The target was a DUF2147 domain-containing protein from Microvirga.

Target sequence: MKSLPLAAFGLSLLMGVAYAQALDPSGTYLSESGETRVRIAKCGQVYCGTIISTQGDARDVNNPDANLRGRSLVGVQMISNIEPSGNGFTGQLYNYKDGKTYTGKMSFAGKSMQLSGCVLGGLICRSQTWAKLN

Starting nanobody (VHH), numbered sequentially along the chain: QVQLVESGGALVQPGGSLRLSCAASGFTFSLTAMRWYRQAPGKEREWVAGINGVDSATKYEDSVKGRFTISRDDARNTVYLQMNSLKPEDTAVYYCAKPVDTLFGPPKYYWGQGTQVTVSS

All structures and effects on binding were computed by a model rather than measured.

The first mutant carried D101E and L103I, both in the binder's CDR3. Asp101 had hydrogen-bonded to the target's Ser31, Ser33 and Thr36, while Leu103 had rested against its Asn95, Tyr96, Lys97 and Trp130. Predicted binding was improved, and the mutant became the parent sequence. Glu101 kept those hydrogen bonds and also reached the backbone of Thr36, and Ile103 traded Lys97 and Trp130 for target Met78. The longer acid may have fitted this hydroxyl-rich loop better, although neither substitution was tested alone.

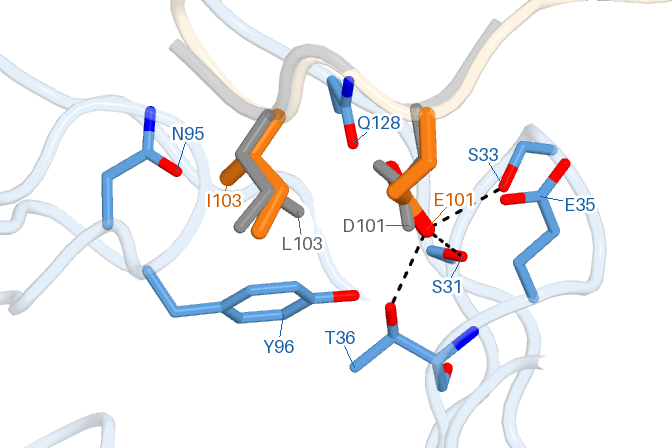
D101E and L103I beside target Ser31, Ser33, Thr36 and Asn95, with old side chains in gray, new ones in orange and target residues in blue. In every panel, a dashed line is a polar contact in that particular model; a bond that most other predictions lack is treated as absent in the text.

Next came T32I in CDR1 and V54Y in CDR2. Thr32 had only grazed the target loop from Glu32 to Gly34, and Val54 had touched target Ala131. This mutant ranked higher, so both substitutions were carried forward. Ile32 lay against target Gly34 and Glu35, Tyr54 covered target Leu30 and Leu133, and binder Ala33 gained a backbone hydrogen bond to target Ser33. Together, the larger side chains probably buried more surface.

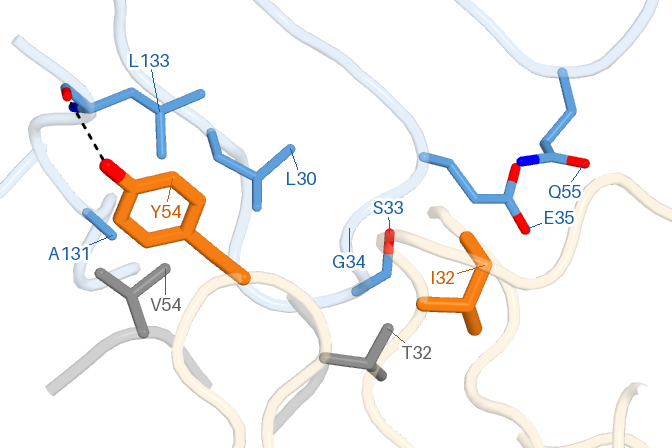
T32I and V54Y with target Leu30, Gly34, Glu35, Ala131 and Leu133.

F27N and P99Q altered a CDR1 phenylalanine that had brushed target Gln55 and a CDR3 proline that had sat against target Ser33. The result was a poorer predicted binder, and it was set aside. Asn27 made fuller contact with Gln55, and Gln99 touched target Glu32 as well as Ser33, but binder Ile32, Ile103 and Phe104 each gave up a contact. Proline restricts the backbone, so its removal may have loosened CDR3.

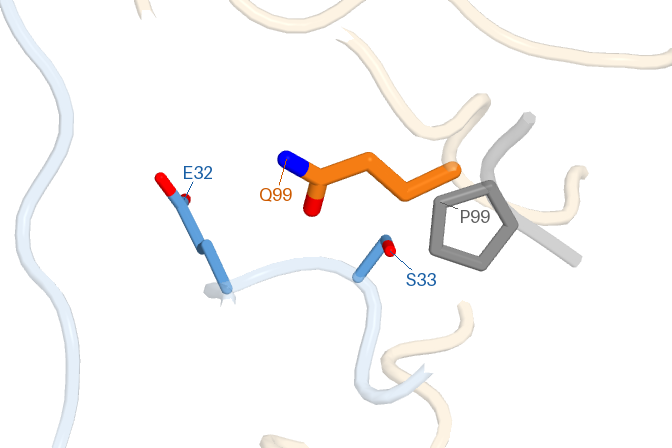
P99Q next to target Glu32 and Ser33.

E101D and T102D changed adjacent CDR3 residues. Glu101 had hydrogen-bonded to target Ser31, Ser33 and Thr36, and the backbone of Thr102 to target Asn95. Predicted binding was reduced, and the parent sequence was retained. Asp101 kept the same partners but lay near the like charge of target Glu35. Asp102 bonded to Asn95, while binder Ile103 lost its contacts with Asn95 and target Gln128. Charge repulsion or a disturbed CDR3 could have been responsible.

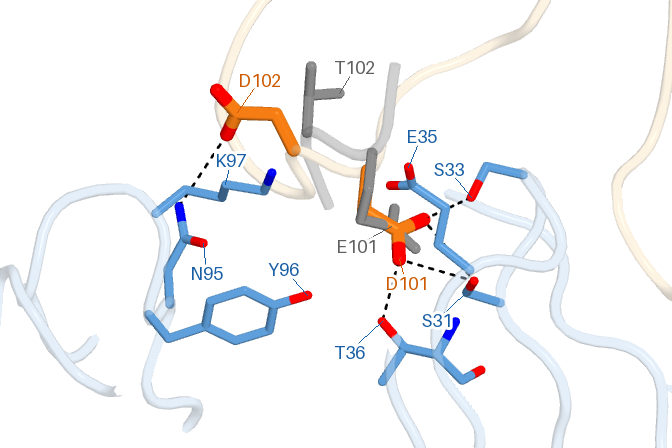
E101D and T102D among target Ser31, Ser33, Glu35, Thr36, Asn95 and Lys97.

T102P was paired with F104M. Thr102 had made its backbone bond to target Asn95, and Phe104 had occupied a site lined by the target's Leu93, Asn95, Tyr102, Leu115, Ser116, Gly117 and Arg126. The mutant ranked far lower and was dropped. Of that lining, Met104 retained only Tyr102 and Gly117, and the backbone of Pro102 bonded to target Gln128 instead of Asn95. Lost packing was a plausible cost, but the proline may also have distorted the loop.

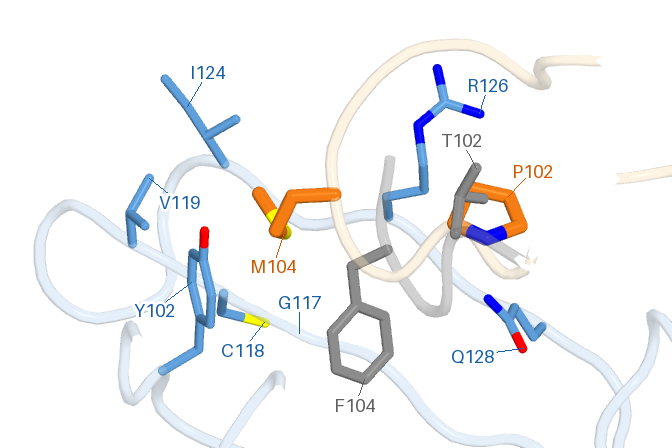
T102P and F104M with target Tyr102, Gly117, Arg126 and Gln128.

The next mutant combined Y54L and I103N. Tyr54 had lain on target Leu30 and Leu133, and Ile103 against target Met78, Asn95 and Trp130. The predicted effect was strongly negative, and neither substitution was kept. The model could not place this nanobody reliably, leaving no new contacts to interpret. On general grounds, a polar amide would be a poor partner for methionine and tryptophan.

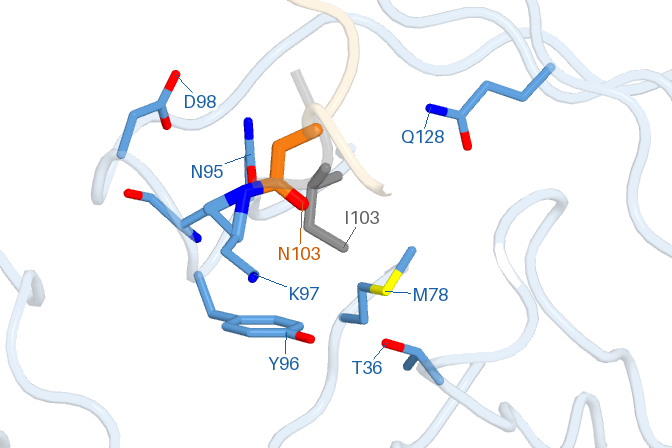
I103N near target Met78, Asn95, Tyr96 and Gln128.

I32T and E101Y both lay opposite the same target loop, where Ile32 had touched Gly34 and Glu35, and Glu101 had bonded to Ser31, Ser33 and Thr36. This mutant was far inferior by the score and was discarded. Its position on the target was too uncertain to describe. A bulky phenol probably could not reproduce the carboxylate's hydrogen bonds, though the return to threonine may have contributed.

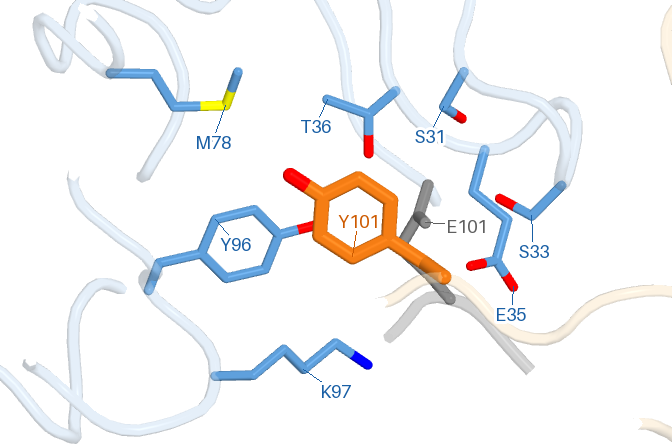
E101Y with target Ser31, Ser33, Glu35 and Thr36.

F104Q and G105Q placed two glutamines in CDR3. Phe104 had filled the site around target Leu93, Tyr102 and Leu115, whereas Gly105 had scarcely reached target Arg126. Predicted binding was essentially unchanged, and the parent sequence stayed in place. Gln104 touched target Tyr102, Gly117 and Val119 and hydrogen-bonded to the backbone of Gly117 and Ile124, while Gln105 made little contact. The new polar bonds may have offset the lost packing, which suggested that the site did not strictly require an aromatic ring.

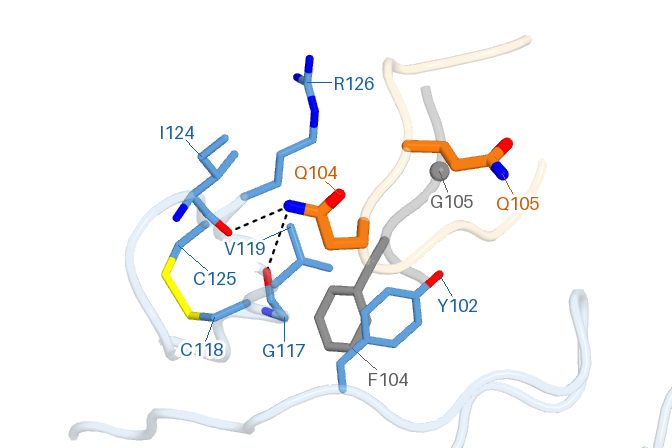
F104Q and G105Q beside target Tyr102, Gly117, Val119, Ile124 and Arg126.

Y54F removed the hydroxyl from the ring lying on target Leu30 and Leu133, and I103M replaced the branched side chain facing target Met78, Asn95 and Trp130. The pair gave a much poorer predicted binder and was not adopted. Phe54 moved to target Lys111, Ser112, Thr129 and Ala131, and CDR1 lost its backbone bonds to target Ser33 and Gln55. Met103 kept the old contacts and added target Tyr96 and Lys97, so the cost may have come from displacement of CDR1 and CDR2.

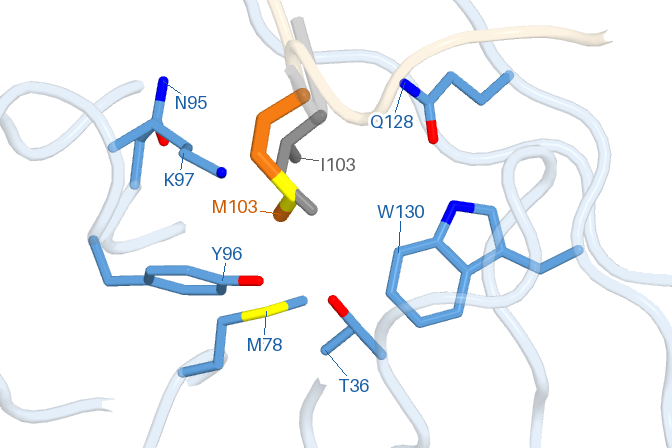
I103M with target Met78, Asn95, Tyr96, Lys97 and Trp130.

Y54F was then combined with I103S, again altering the contacts with target Leu30 and Leu133 and with target Met78, Asn95 and Trp130. Predicted binding was greatly reduced, leaving the parent sequence as it was. Phe54 held only Leu133, and Ser103 left the isoleucine's partners to hydrogen-bond with target Asp98. Serine was probably too small and polar for the original site, although the missing tyrosine hydroxyl could also have mattered.

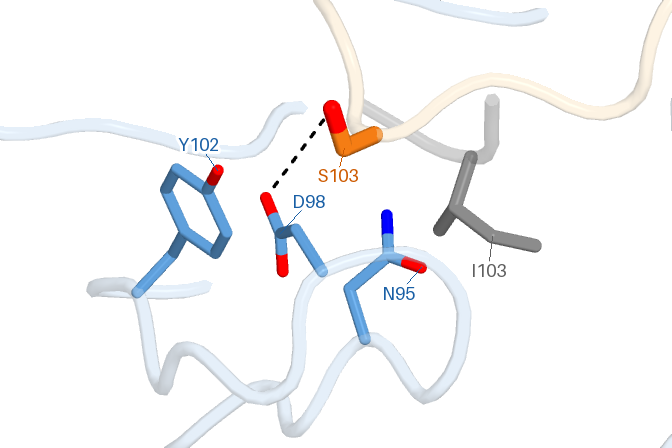
I103S near target Asn95, Asp98 and Tyr102, with the old binder laid onto the new pose.

T102E and I103N replaced the threonine whose backbone had bonded to target Asn95 and the isoleucine that had touched target Met78, Asn95 and Trp130. This mutant ranked much lower and was not kept. The backbone of Glu102 bonded to target Gln128, and Asn103 hydrogen-bonded to Asn95 but no longer met Met78 or Trp130. The new polar bond apparently did not make up for the lost nonpolar contact, the added charge, or both.

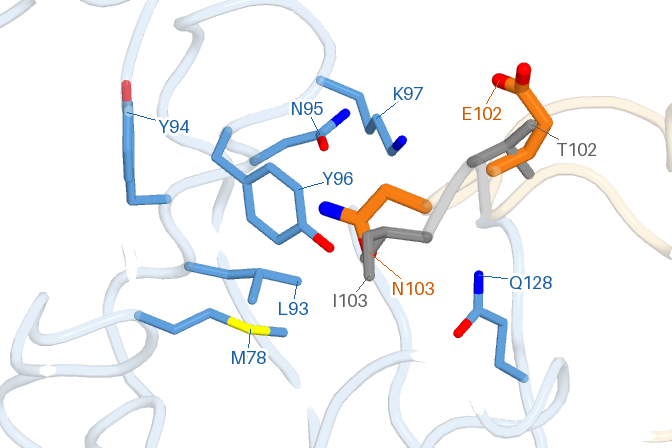
T102E and I103N with target Met78, Leu93, Asn95 and Gln128.

V100I and P106E followed, also in CDR3. Val100 had made only glancing contact with target Glu35, and Pro106 had leaned on target Arg126. The mutant was superior by the score and became the parent sequence. Glu106 formed a salt bridge with Arg126, while Ile100 remained at the margin of the interface. The charge pair was the likelier explanation, but the two substitutions were never separated.

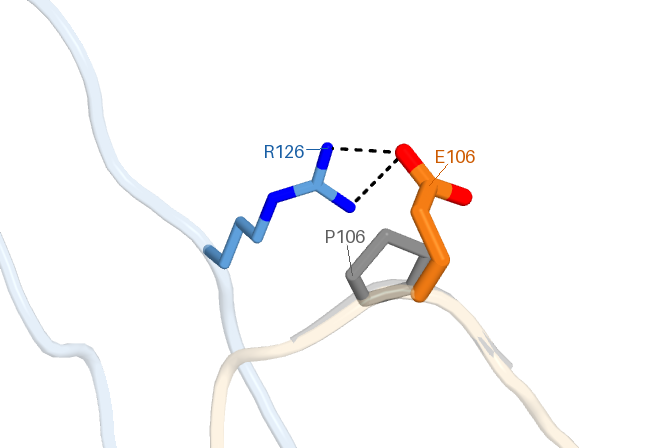
P106E beside target Arg126.

The next substitutions were A33D and F104L. Ala33 had shared a backbone hydrogen bond with target Ser33, and Phe104 had sat in its site with its backbone bonded to target Arg126. The predicted effect was negative, and both were dropped. Asp33 lost the Ser33 bond and hardly touched the loop, perhaps repelled by target Glu32. Leu104 kept the ring's packing partners but not the bond to Arg126, so either change could have carried the cost.

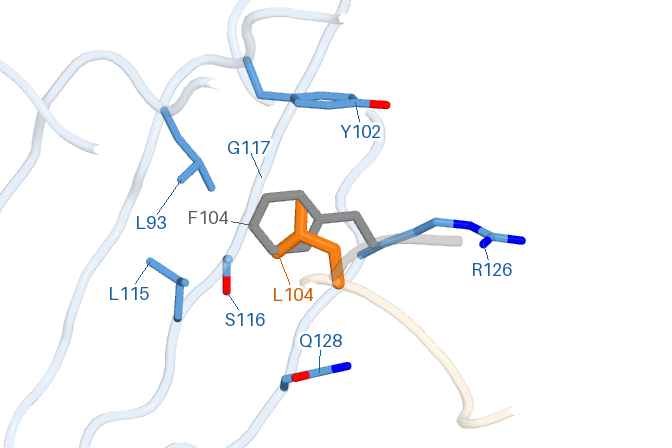
F104L among target Leu93, Tyr102, Leu115, Gly117 and Arg126.

I32R and E106D changed the isoleucine lying on target Gly34, Glu35 and Gln55 and the glutamate paired with target Arg126. Predicted binding was sharply reduced, so the parent sequence was retained. Arg32 preserved the packing and hydrogen-bonded to Gln55, but binder Thr28 lost its own bond to that residue. Asp106 made no salt bridge and merely skimmed target Ser127, suggesting that the shorter acid could not reach the arginine.

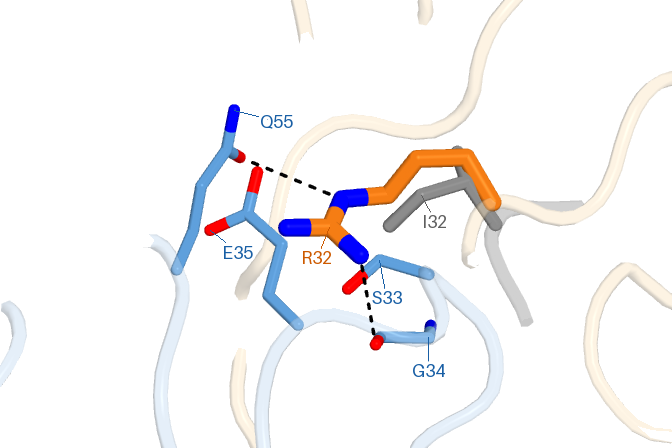
I32R with target Ser33, Gly34, Glu35 and Gln55.

I32Q and A33Y were neighbors in CDR1, where Ile32 had contacted target Gly34, Glu35 and Gln55, and Ala33 had bonded to the backbone of target Ser33. The mutant was a far poorer predicted binder and was set aside. Gln32 bonded to the Ser33 backbone but gave up the isoleucine's packing. Tyr33 lay against target Leu30, Glu32 and Gly34 without the alanine's backbone bond, so its bulk may have kept the two main chains apart.

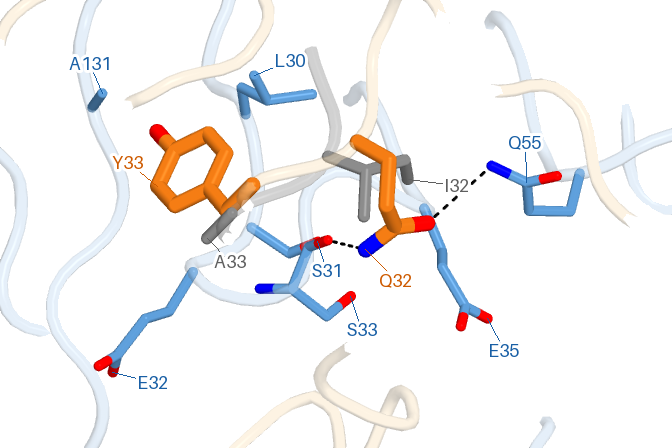
I32Q and A33Y near target Leu30, Glu32, Ser33, Glu35 and Gln55.

E101D and T102D were tried again, now alongside Ile100 and Glu106. As before, Glu101 had bonded to target Ser31, Ser33 and Thr36, and Thr102 to target Asn95. This time the pair ranked far lower than its parent sequence and was again discarded. Asp101 kept the hydrogen bonds but sat near the like-charged target Glu35, and Asp102 bonded to Asn95 while binder Ile103 lost contact with it. The recurrence suggested that retaining hydrogen-bond partners was not enough when charge placement and packing shifted.

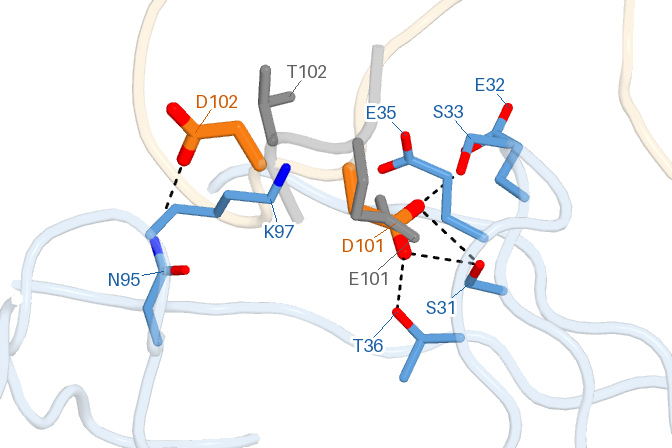
E101D and T102D with target Ser31, Ser33, Glu35, Thr36 and Asn95.

Y54V was combined with T102D. Tyr54 had spanned target Leu30, Ala131 and Leu133, and the Thr102 backbone had bonded to target Asn95. The predicted effect was large and negative, and neither was carried forward. Val54 touched target Lys111 and Ala131, and CDR1 lost its backbone bonds to target Ser33 and Gln55. Asp102 bonded to Asn95 but approached target Asp98, so a shifted pose and charge repulsion may both have contributed.

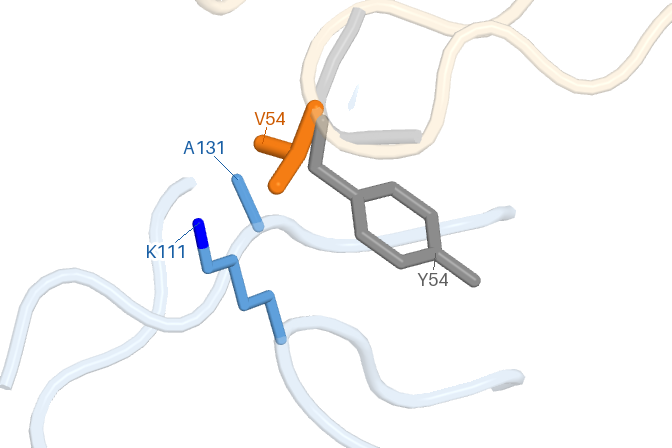
Y54V beside target Lys111 and Ala131, with the old binder laid onto the new pose.

The best design overall carried T32I, V54Y, V100I, D101E, L103I and P106E. It ranked far higher than the starting nanobody, and its interface was predicted with confidence.

Final sequence: QVQLVESGGALVQPGGSLRLSCAASGFTFSLIAMRWYRQAPGKEREWVAGINGYDSATKYEDSVKGRFTISRDDARNTVYLQMNSLKPEDTAVYYCAKPIETIFGEPKYYWGQGTQVTVSS

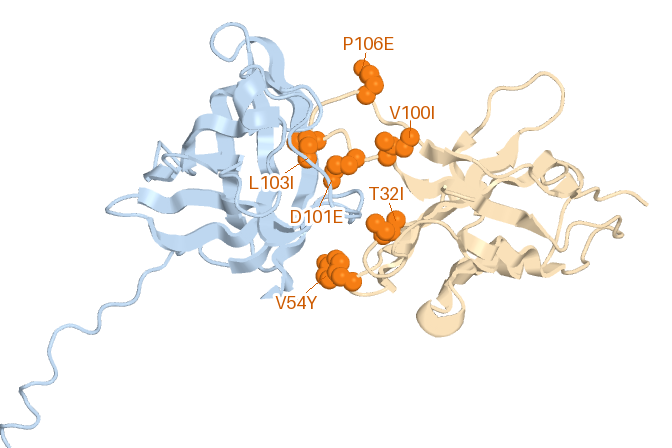
The final complex, with the target in pale blue, the binder in pale orange and side chains that differ from the start as orange spheres.

Because substitutions always came in pairs, the preferences at single positions remained inferences. In CDR3, the predictions favored glutamate at 101 to bond with target Ser31, Ser33 and Thr36, threonine at 102 beside target Asn95, and the branched, nonpolar isoleucine at 103 against target Met78 and Trp130. Phenylalanine suited 104, in the site around target Leu93, Tyr102 and Leu115, although glutamine was tolerated there together with Gln105. At 106 they favored an acid long enough to reach target Arg126. In the other loops they favored isoleucine at 32 against target Gly34 and Glu35, a small alanine at 33 for the backbone bond to target Ser33, and tyrosine at 54 across target Leu30, Ala131 and Leu133.

The predictions disfavored mutants with polar residues or methionine at binder position 103, an acid or proline at 102, aspartate or tyrosine at 101, methionine or leucine at 104, or aspartate at 106. They also went against those with polar side chains at 32, bulk or negative charge at 33, or any tested replacement of Tyr54, even phenylalanine.